# Nanobody substitutions at the surface of a Paraburkholderia protein

The surface covered by the binder consisted mostly of loops, bordered by short stretches of strand and an acidic patch on a helix. It belonged to a carboxypeptidase regulatory-like domain-containing protein from Paraburkholderia, of which the sequence below may be one domain. The binder was a 115-residue nanobody. All structures and binding changes described here were computed, not measured.

Target sequence: MPGSDIPVGHDRGIAYVTGGVGQDEATALRRLAPGYSMRATFTTASGEFLSGVAVQIFGSDGKVVFAGTSAGPYLFARLPSGHYRVVASFDGVQRTRALYVPMRGSVRFTLTWPTSRAASSN

Starting binder sequence: EVQLVESGGGLVQTGDSLRLSCAASGSLSSGYIMAWFRQAPGKQRELVARVTSSGNTYYADFAKVRFTISRDTAKQTVYLQMSSLRPEDTAVYYCAVYSGARIYWGQGTQVTVSS

The two are predicted to dock like this:
């Protein structure tokens, strides 16, 4: 199955997938998406996809329940239902998002960073 | 500024093996991704495989059995071990590095597989 070829990671008991390098990997992630209750996308302000975003997720008690680094513009995690705070960092800039993960279904969101001058080339 | 140097291409026979390498110079963001793409004449550039700085891999379907991507983190170097080469593997192989929002490309190395 093309979608099953993406490695499933685990951190603190939380299953996750990340990627989106190239069309085939992005398609495979879209097929996996229904299995993950939290689905994050990372972009610049100009809409370019980002990779290498450091993600921490905190539970309602303030403890870290997940930490991982994105391997492309997408990171999907299988979180139990509840309230969370996502803290994501790229190039020294932090973005924070409060979430509610429903008992059924998922939460989807995009986090956006300033466009870097050093990242631009012809 | 990031620069990529590929090596290891050449003319080989059907059934042979080749190992491609690509070294990245310059500073890369944490979580960077190194990849191999290929482009045969008249075709679009296609992903062969990619590996993250932590070692997670992904392969295109045609590459899963016969090719292995690996890396040396200390040297910022990615490798592609190609086995059981076929004429349809003939292409220019490009190294790519994804660092943040930037994609850096090597010049390419020709692989030609004769029958």

Numbering ran sequentially along each chain rather than following an antibody scheme. In the starting complex, binder Ile33, Arg50 and Tyr98 surrounded target Val21, while binder Arg50 and Lys64 formed salt bridges with target Glu25 and Asp5, respectively. Binder Gly100 hydrogen-bonded through its backbone to target Ser51.

Each trial was built on and compared with the working design, the best up to that point. Substitutions, all in the binder, were carried forward only when the variant ranked higher.

## CDR2 and the target's N-terminal loop

In trial 1, p.Ser29Tyr + p.Tyr58Phe + p.Gly100Arg was predicted to make binding deteriorate sharply. No reliable complex emerged, and the starting design stayed. Binder Ser29 had grazed target Phe90, and binder Tyr58 had rested against target Ile6 and Glu25. Removing that tyrosine's hydroxyl was modest beside adding bulk at positions 29 and 100, but the three effects could not be separated.

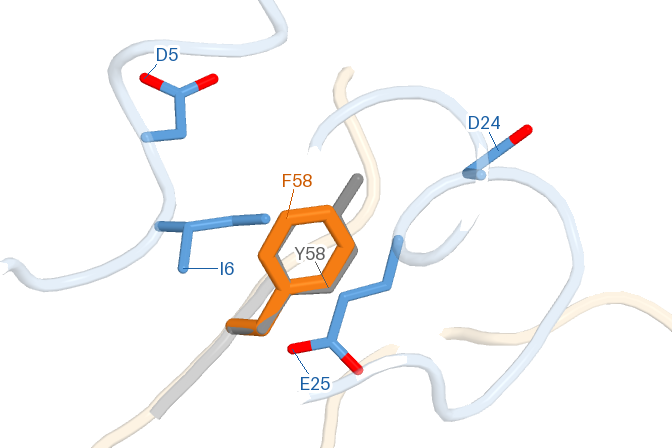
Binder p.Tyr58Phe on the earlier pose near target Ile6 and Glu25, with the old side chain gray, the new one orange and target residues blue. The close-ups each come from a single predicted structure, whose polar contacts are dashed; the text follows the consensus of the predictions, so the two can differ.

In trial 2, p.Asn56Ser + p.Tyr58His + p.Tyr98Phe was expected to strengthen binding, and the variant became the working design. Binder His58 kept the tyrosine's packing against target Ile6 and Glu25, added target Pro7, and hydrogen-bonded to Glu25. Its compact, polar ring plausibly suited a site where hydrophobic residues adjoined a carboxylate. Binder position 56 still brushed target Pro7 and position 98 still lay against target Val21, though either could have contributed.

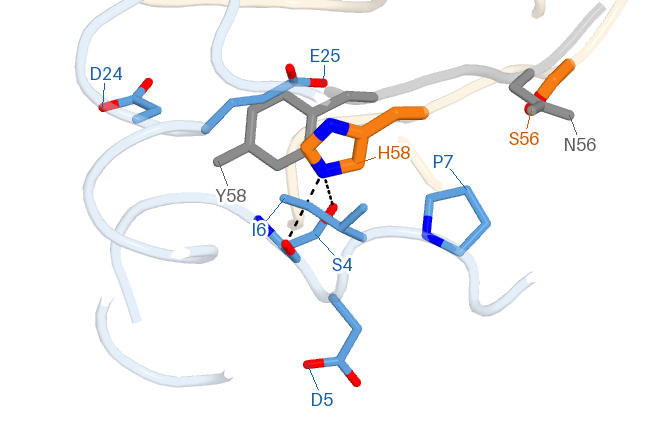
Binder p.Tyr58His and p.Asn56Ser with target Ile6, Pro7 and Glu25.

In trial 3, p.Arg50Pro + p.Thr57Tyr + p.Arg102Tyr was thought to leave the binder far less able to bind. The variant could not be placed with confidence and was dropped. Proline could not reproduce the salt bridge from binder Arg50 to target Glu25 and may have distorted the strand. Binder Thr57 had only skimmed target Pro7, as binder Arg102 had target Ala118 and Ala119, making position 50 the leading suspect.

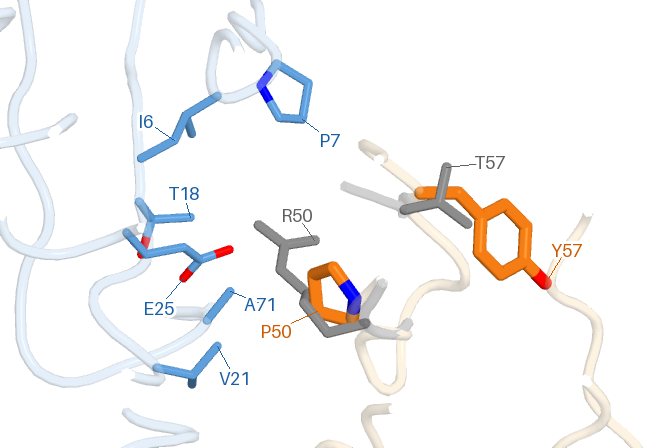
Binder p.Arg50Pro and p.Thr57Tyr on the earlier pose near target Pro7, Val21 and Glu25.

## CDR1 and the surface around target Phe90

In trial 4, the binder with p.Ser29Thr was predicted to bind much less avidly than the working design. It had no dependable pose and was not kept. Binder Ser29 had made only glancing contact with target Phe90, which did not explain so large a response to one added methyl group.

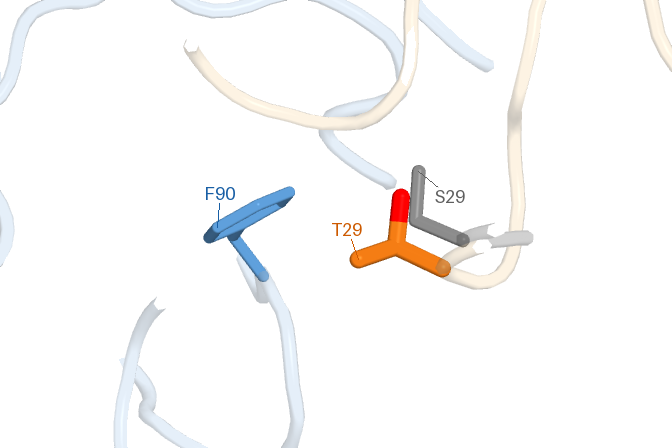
Binder p.Ser29Thr beside target Phe90.

In trial 5, p.Gly31Ser was flagged for a large predicted loss of affinity and discarded, its placement being uncertain. Binder Gly31, in CDR1, had lightly touched target Gly52, Thr69 and Ser70. Because this substitution stood alone, it suggested that the position had little room for a side chain or needed a backbone conformation most accessible to glycine.

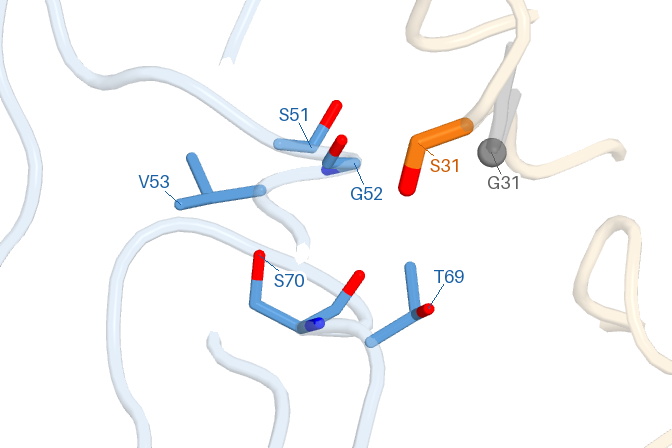
Binder p.Gly31Ser on the earlier pose near target Gly52, Thr69 and Ser70.

For trial 6, p.Ser29Thr + p.Ser54Ala + p.Gly55Asp, the computed result was improved binding, and all three were carried forward. Binder Thr29 lost the faint contact with target Phe90, and binder positions 54 and 55 had no steady target contact before or after. The contacts thus did not explain the gain. Given trial 4, the effect of Thr29 apparently depended on the accompanying CDR2 substitutions.

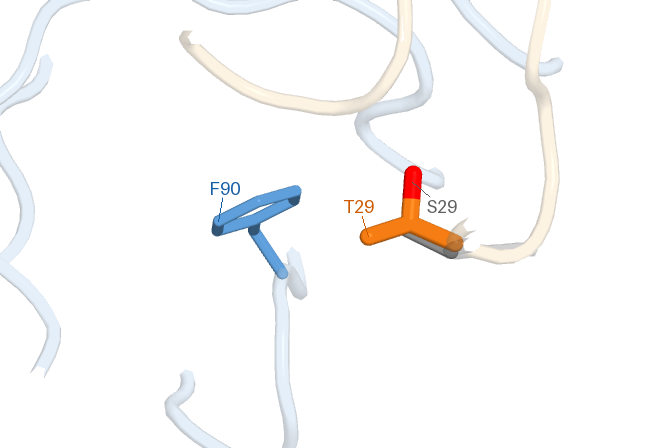
Binder p.Ser29Thr shown with target Phe90.

## The CDR loops around target Val21 and Ser51

In trial 7, p.Ser30Thr + p.Ile33Ser + p.Phe98His was expected to weaken binding severely. It yielded no trustworthy complex and was set aside. Binder Ile33 had packed against target Val21 and Ala71, and binder Phe98 against the same valine, whereas binder Ser30 had just reached target Gly52. Making two hydrophobic side chains polar probably left the valine poorly covered.

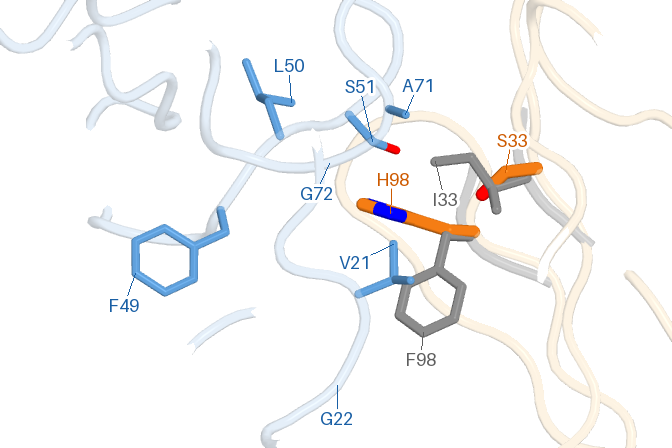
Binder p.Phe98His and p.Ile33Ser on the earlier pose near target Val21 and Ala71.

In trial 8, p.Ser30Arg + p.Ser56Ala + p.Gly100Ser left the binder much less able to bind in the prediction. Its pose was unresolved, and it was not retained. The two binder serines had been marginal contacts, with target Gly52 and Pro7 respectively. Binder Gly100 had bonded backbone to backbone with target Ser51, a close approach that even serine might disturb, although Arg30 was another possible cause.

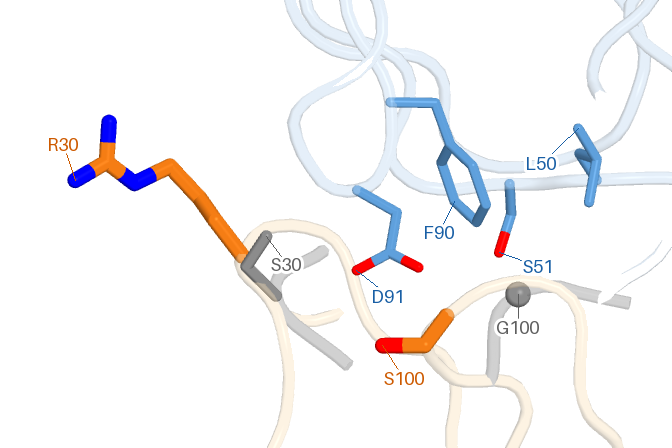
Binder p.Gly100Ser and p.Ser30Arg with target Leu50, Ser51 and Phe90.

In trial 9, the binder with p.Ser99Ala + p.Gly100Lys + p.Ala101Arg was expected to bind far less avidly. No convincing arrangement was found, and the working design stood. Binder Ser99 had brushed target Ser51, and binder Ala101 had brushed target Thr44, Glu48, Phe49 and Leu50. Two long, charged side chains may have crowded this close-lying part of CDR3, despite the nearby target glutamate.

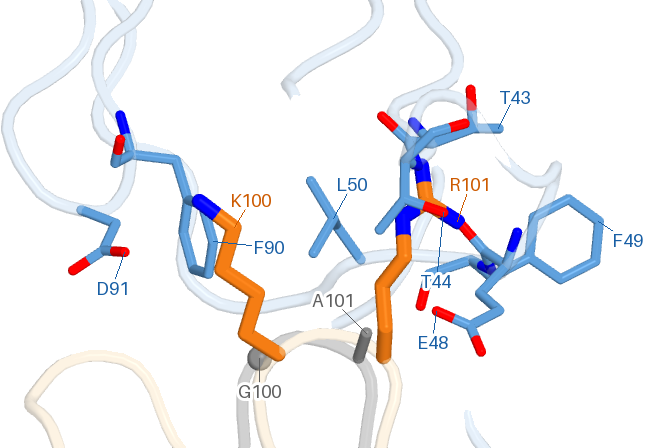
Binder p.Ala101Arg and p.Gly100Lys on the earlier pose near target Thr44, Glu48 and Leu50.

Trial 10, p.Thr29Ser + p.His58Tyr + p.Phe98Tyr, pointed to a large loss of computed affinity and was rejected without a reliable pose. The hydrogen bond from binder His58 to target Glu25 was at stake, as was the packing of binder Phe98 on target Val21; binder Thr29 had lacked a steady partner. All three restored residues had been compatible with the starting complex, so the severity probably depended on sequence context.

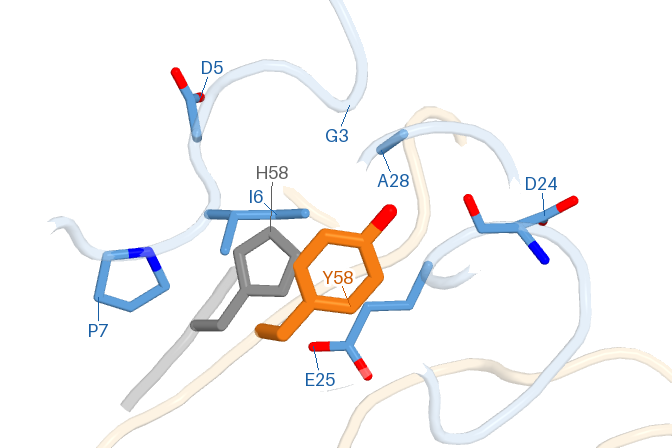
Binder p.His58Tyr with target Ile6, Pro7 and Glu25.

For trial 11, p.Phe98Gly + p.Gly100Lys + p.Arg102Leu, predicted binding fell steeply. The complex was poorly defined, and nothing was carried forward. Glycine removed the binder ring lying on target Val21, and lysine added bulk beside target Ser51. Binder Arg102 had by then been packing on target Ala119 and hydrogen-bonding to the backbone of target Ala118, a bond that a leucine side chain could not supply.

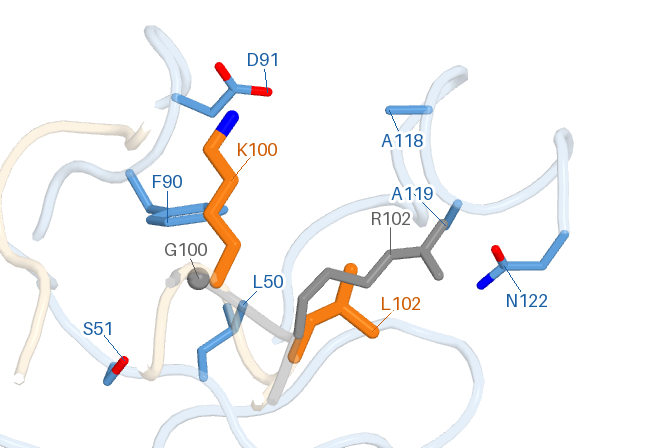
Binder p.Arg102Leu and p.Gly100Lys on the earlier pose near target Ser51, Ala118 and Ala119.

In trial 12, p.Gly31Arg + p.Gly100Lys + p.Arg102Asn was expected to weaken binding greatly. It was discarded, with no credible placement. Both binder glycines, one near target Gly52 and the other bonded to target Ser51, gave way to long cationic residues, which probably fitted poorly. Binder Asn102 may also have been too short to reach target Ala118.

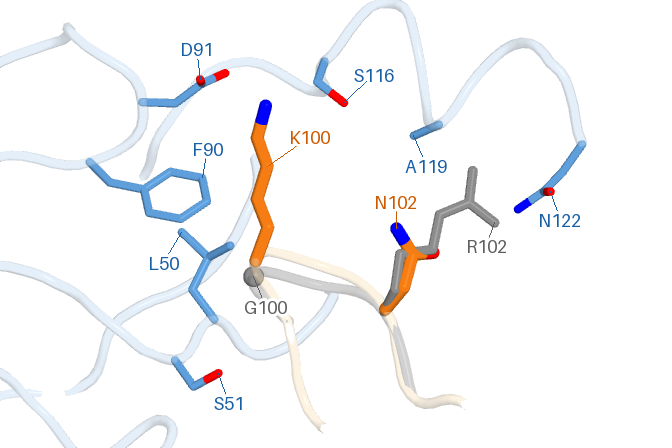
Binder p.Gly100Lys and p.Arg102Asn on the earlier pose near target Ser51 and Ala119.

## Binder position 58 and the surrounding loops

In trial 13, p.His58Tyr alone was predicted to leave the binder less able to bind, so histidine stayed. Binder Tyr58 packed against target Asp5, Ile6 and Glu25 but lost target Pro7, and it hydrogen-bonded to target Asp24 instead of Glu25. Elsewhere, binder Arg102 lost its bond to target Ala118. This isolated comparison supported a role for histidine in trial 2, perhaps because its shorter side chain could engage the proline and glutamate together.

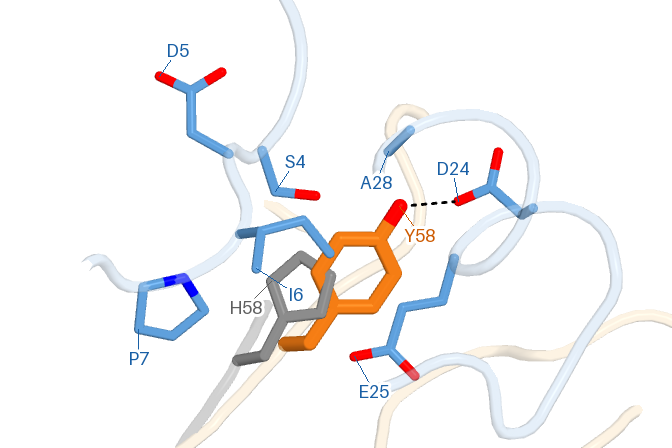
Binder p.His58Tyr with target Asp5, Pro7, Asp24 and Glu25.

In trial 14, the binder with p.Gly31Glu + p.Thr57Ile + p.His58Arg was expected to bind much less avidly. It lacked a well-supported pose and was dropped. Arginine could in principle have paired with target Glu25, but lacked the ring that binder His58 had set against target Ile6 and Pro7. Binder Thr57 had only grazed that proline. Losing binder Gly31 might itself have sufficed, as trial 5 suggested.

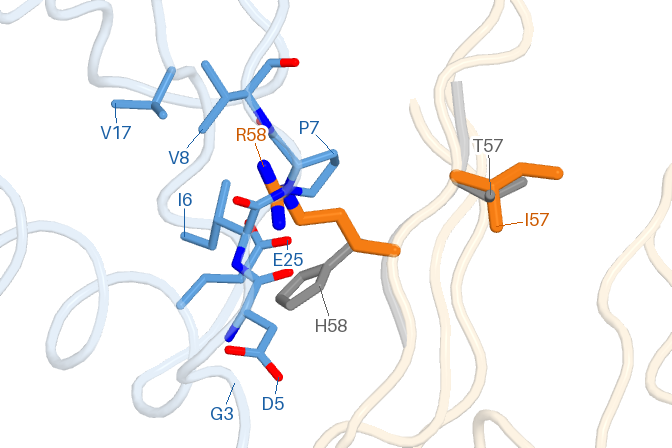
Binder p.His58Arg and p.Thr57Ile on the earlier pose near target Ile6, Pro7 and Glu25.

In trial 15, p.Ser30Asp + p.Phe98His + p.Ala101Pro was flagged for a major predicted drop in affinity and was not kept. Its position on the target was uncertain. Histidine again offered target Val21 a more polar partner than binder Phe98 had. Binder Pro101 may have constrained the backbone next to Gly100, while binder Asp30 added charge where serine had skimmed target Gly52.

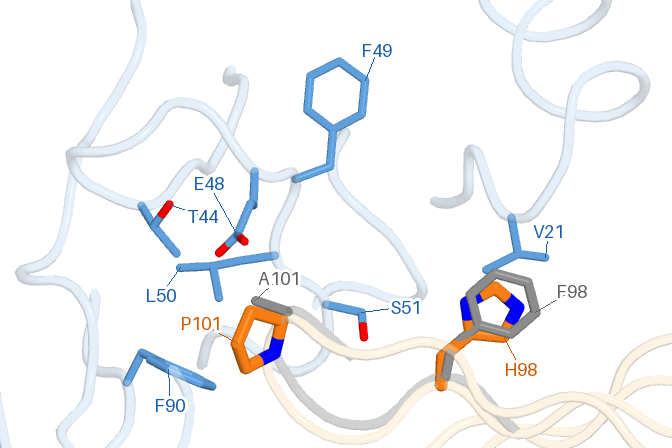
Binder p.Phe98His and p.Ala101Pro on the earlier pose near target Val21, Leu50 and Ser51.

For trial 16, p.His58Tyr + p.Ser99Gln + p.Ala101Ile, computed binding deteriorated, and the working design remained. Binder Ile101 packed against target Thr44 and Leu50, which alanine had only brushed, and binder Leu47 gained contact with target Gly22. Binder Gln99, like serine, just reached target Ser51. However, binder Tyr58 lost target Pro7 and the hydrogen bond to target Glu25, and binder Arg102 lost its bond to target Ala118. The added packing apparently did not offset these losses.

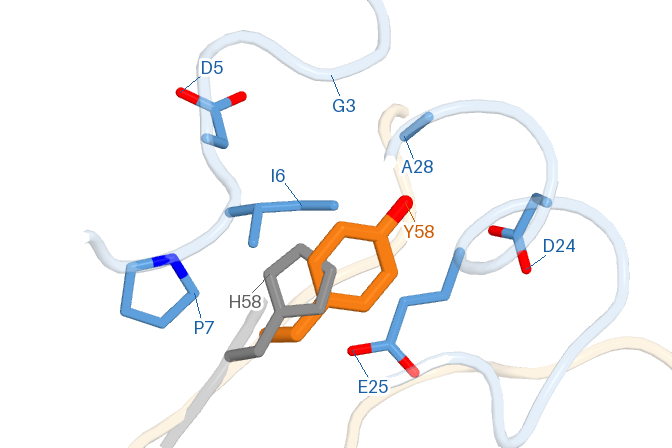
Binder p.His58Tyr with target Asp5, Ile6, Pro7 and Glu25.

## CDR2 near target Ala71 and Glu25

In trial 17, p.Thr52Leu was expected to strengthen binding, and it entered the working design. Binder Thr52 had made slight contact with target Ala71, whereas leucine packed against both target Thr69 and Ala71. The longer nonpolar side chain probably filled space over these small residues. Elsewhere, binder Thr29 gained packing with target Phe90 and binder Phe37 lost contact with target Gly22, suggesting a small repositioning.

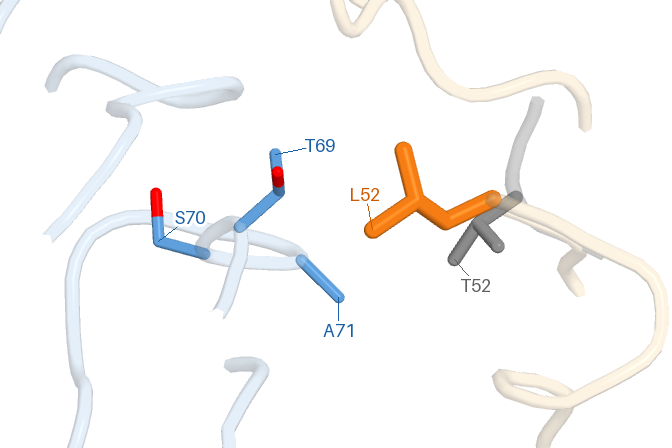
Binder p.Thr52Leu with target Thr69, Ser70 and Ala71.

In trial 18, p.Arg50Ile + p.Tyr59Phe + p.Gly100Arg was predicted to leave the binder far less able to bind. It gave no dependable complex and was rejected. Binder Arg50 had packed on target Val21, hydrogen-bonded to the backbone of target Thr18 and formed a salt bridge with target Glu25. Isoleucine could offer only packing. Binder Tyr59 had no steady contact, but Arg100 could also have disrupted the pairing with target Ser51.

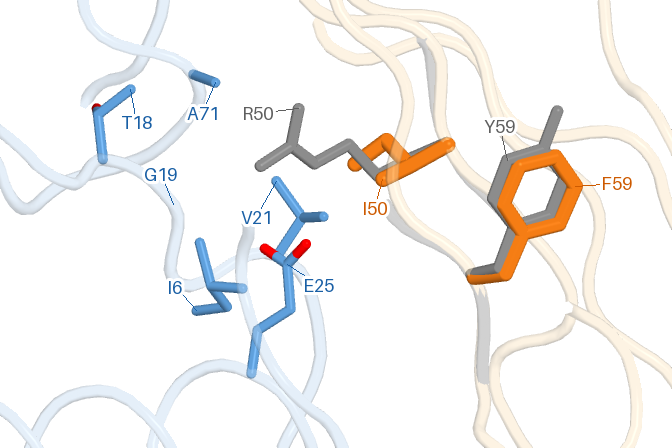
Binder p.Arg50Ile and p.Tyr59Phe on the earlier pose near target Thr18, Val21 and Glu25.

## The interface as a whole

The best design overall came from trial 17 and carried p.Ser29Thr + p.Thr52Leu + p.Ser54Ala + p.Gly55Asp + p.Asn56Ser + p.Tyr58His + p.Tyr98Phe. Its predicted binding was far better than that of the starting design, and its interface was modelled with confidence.

Final binder sequence: EVQLVESGGGLVQTGDSLRLSCAASGSLTSGYIMAWFRQAPGKQRELVARVLSADSTHYADFAKVRFTISRDTAKQTVYLQMSSLRPEDTAVYYCAVFSGARIYWGQGTQVTVSS

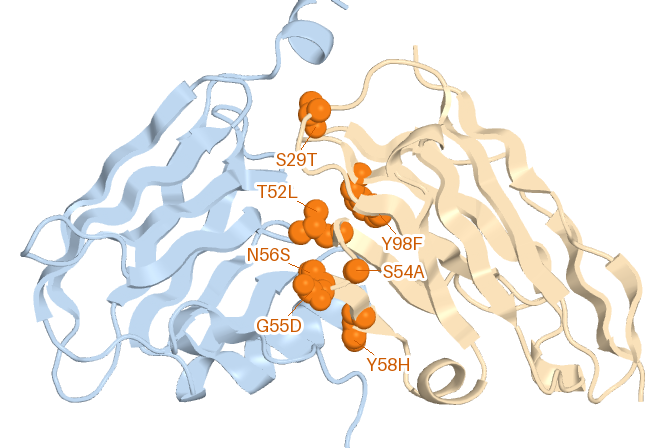
The final complex, with the target pale blue, the binder pale orange and side chains differing from the start as orange spheres.

The predictions favored a binder that engaged target Glu25 from several sides: Arg50 supplied a salt bridge, Leu47 supplied packing, and His58 supplied a hydrogen bond while covering target Ile6 and Pro7. Binder Lys64 added a positive partner for target Asp5. The nonpolar patches were best served by hydrophobic binder side chains, with Phe98 on target Val21, Ile33 on target Ala71, and Leu52 across target Thr69 and Ala71. Single substitutions directly supported Leu52 over threonine, His58 over tyrosine and Gly31 over serine. Binder Thr29 rested on target Phe90 but was favored only in combination.

The predictions also favored keeping binder Gly100, whose backbone paired with target Ser51, although it was never replaced alone. On the same combined evidence, they argued against removing binder Arg50 or putting small or strongly polar residues at binder positions 33 and 98. Overall, they favored glycine at binder positions 31 and 100, hydrophobic cover over target Val21 and Ala71, and well-placed basic or hydrogen-bonding groups at the target's acidic residues.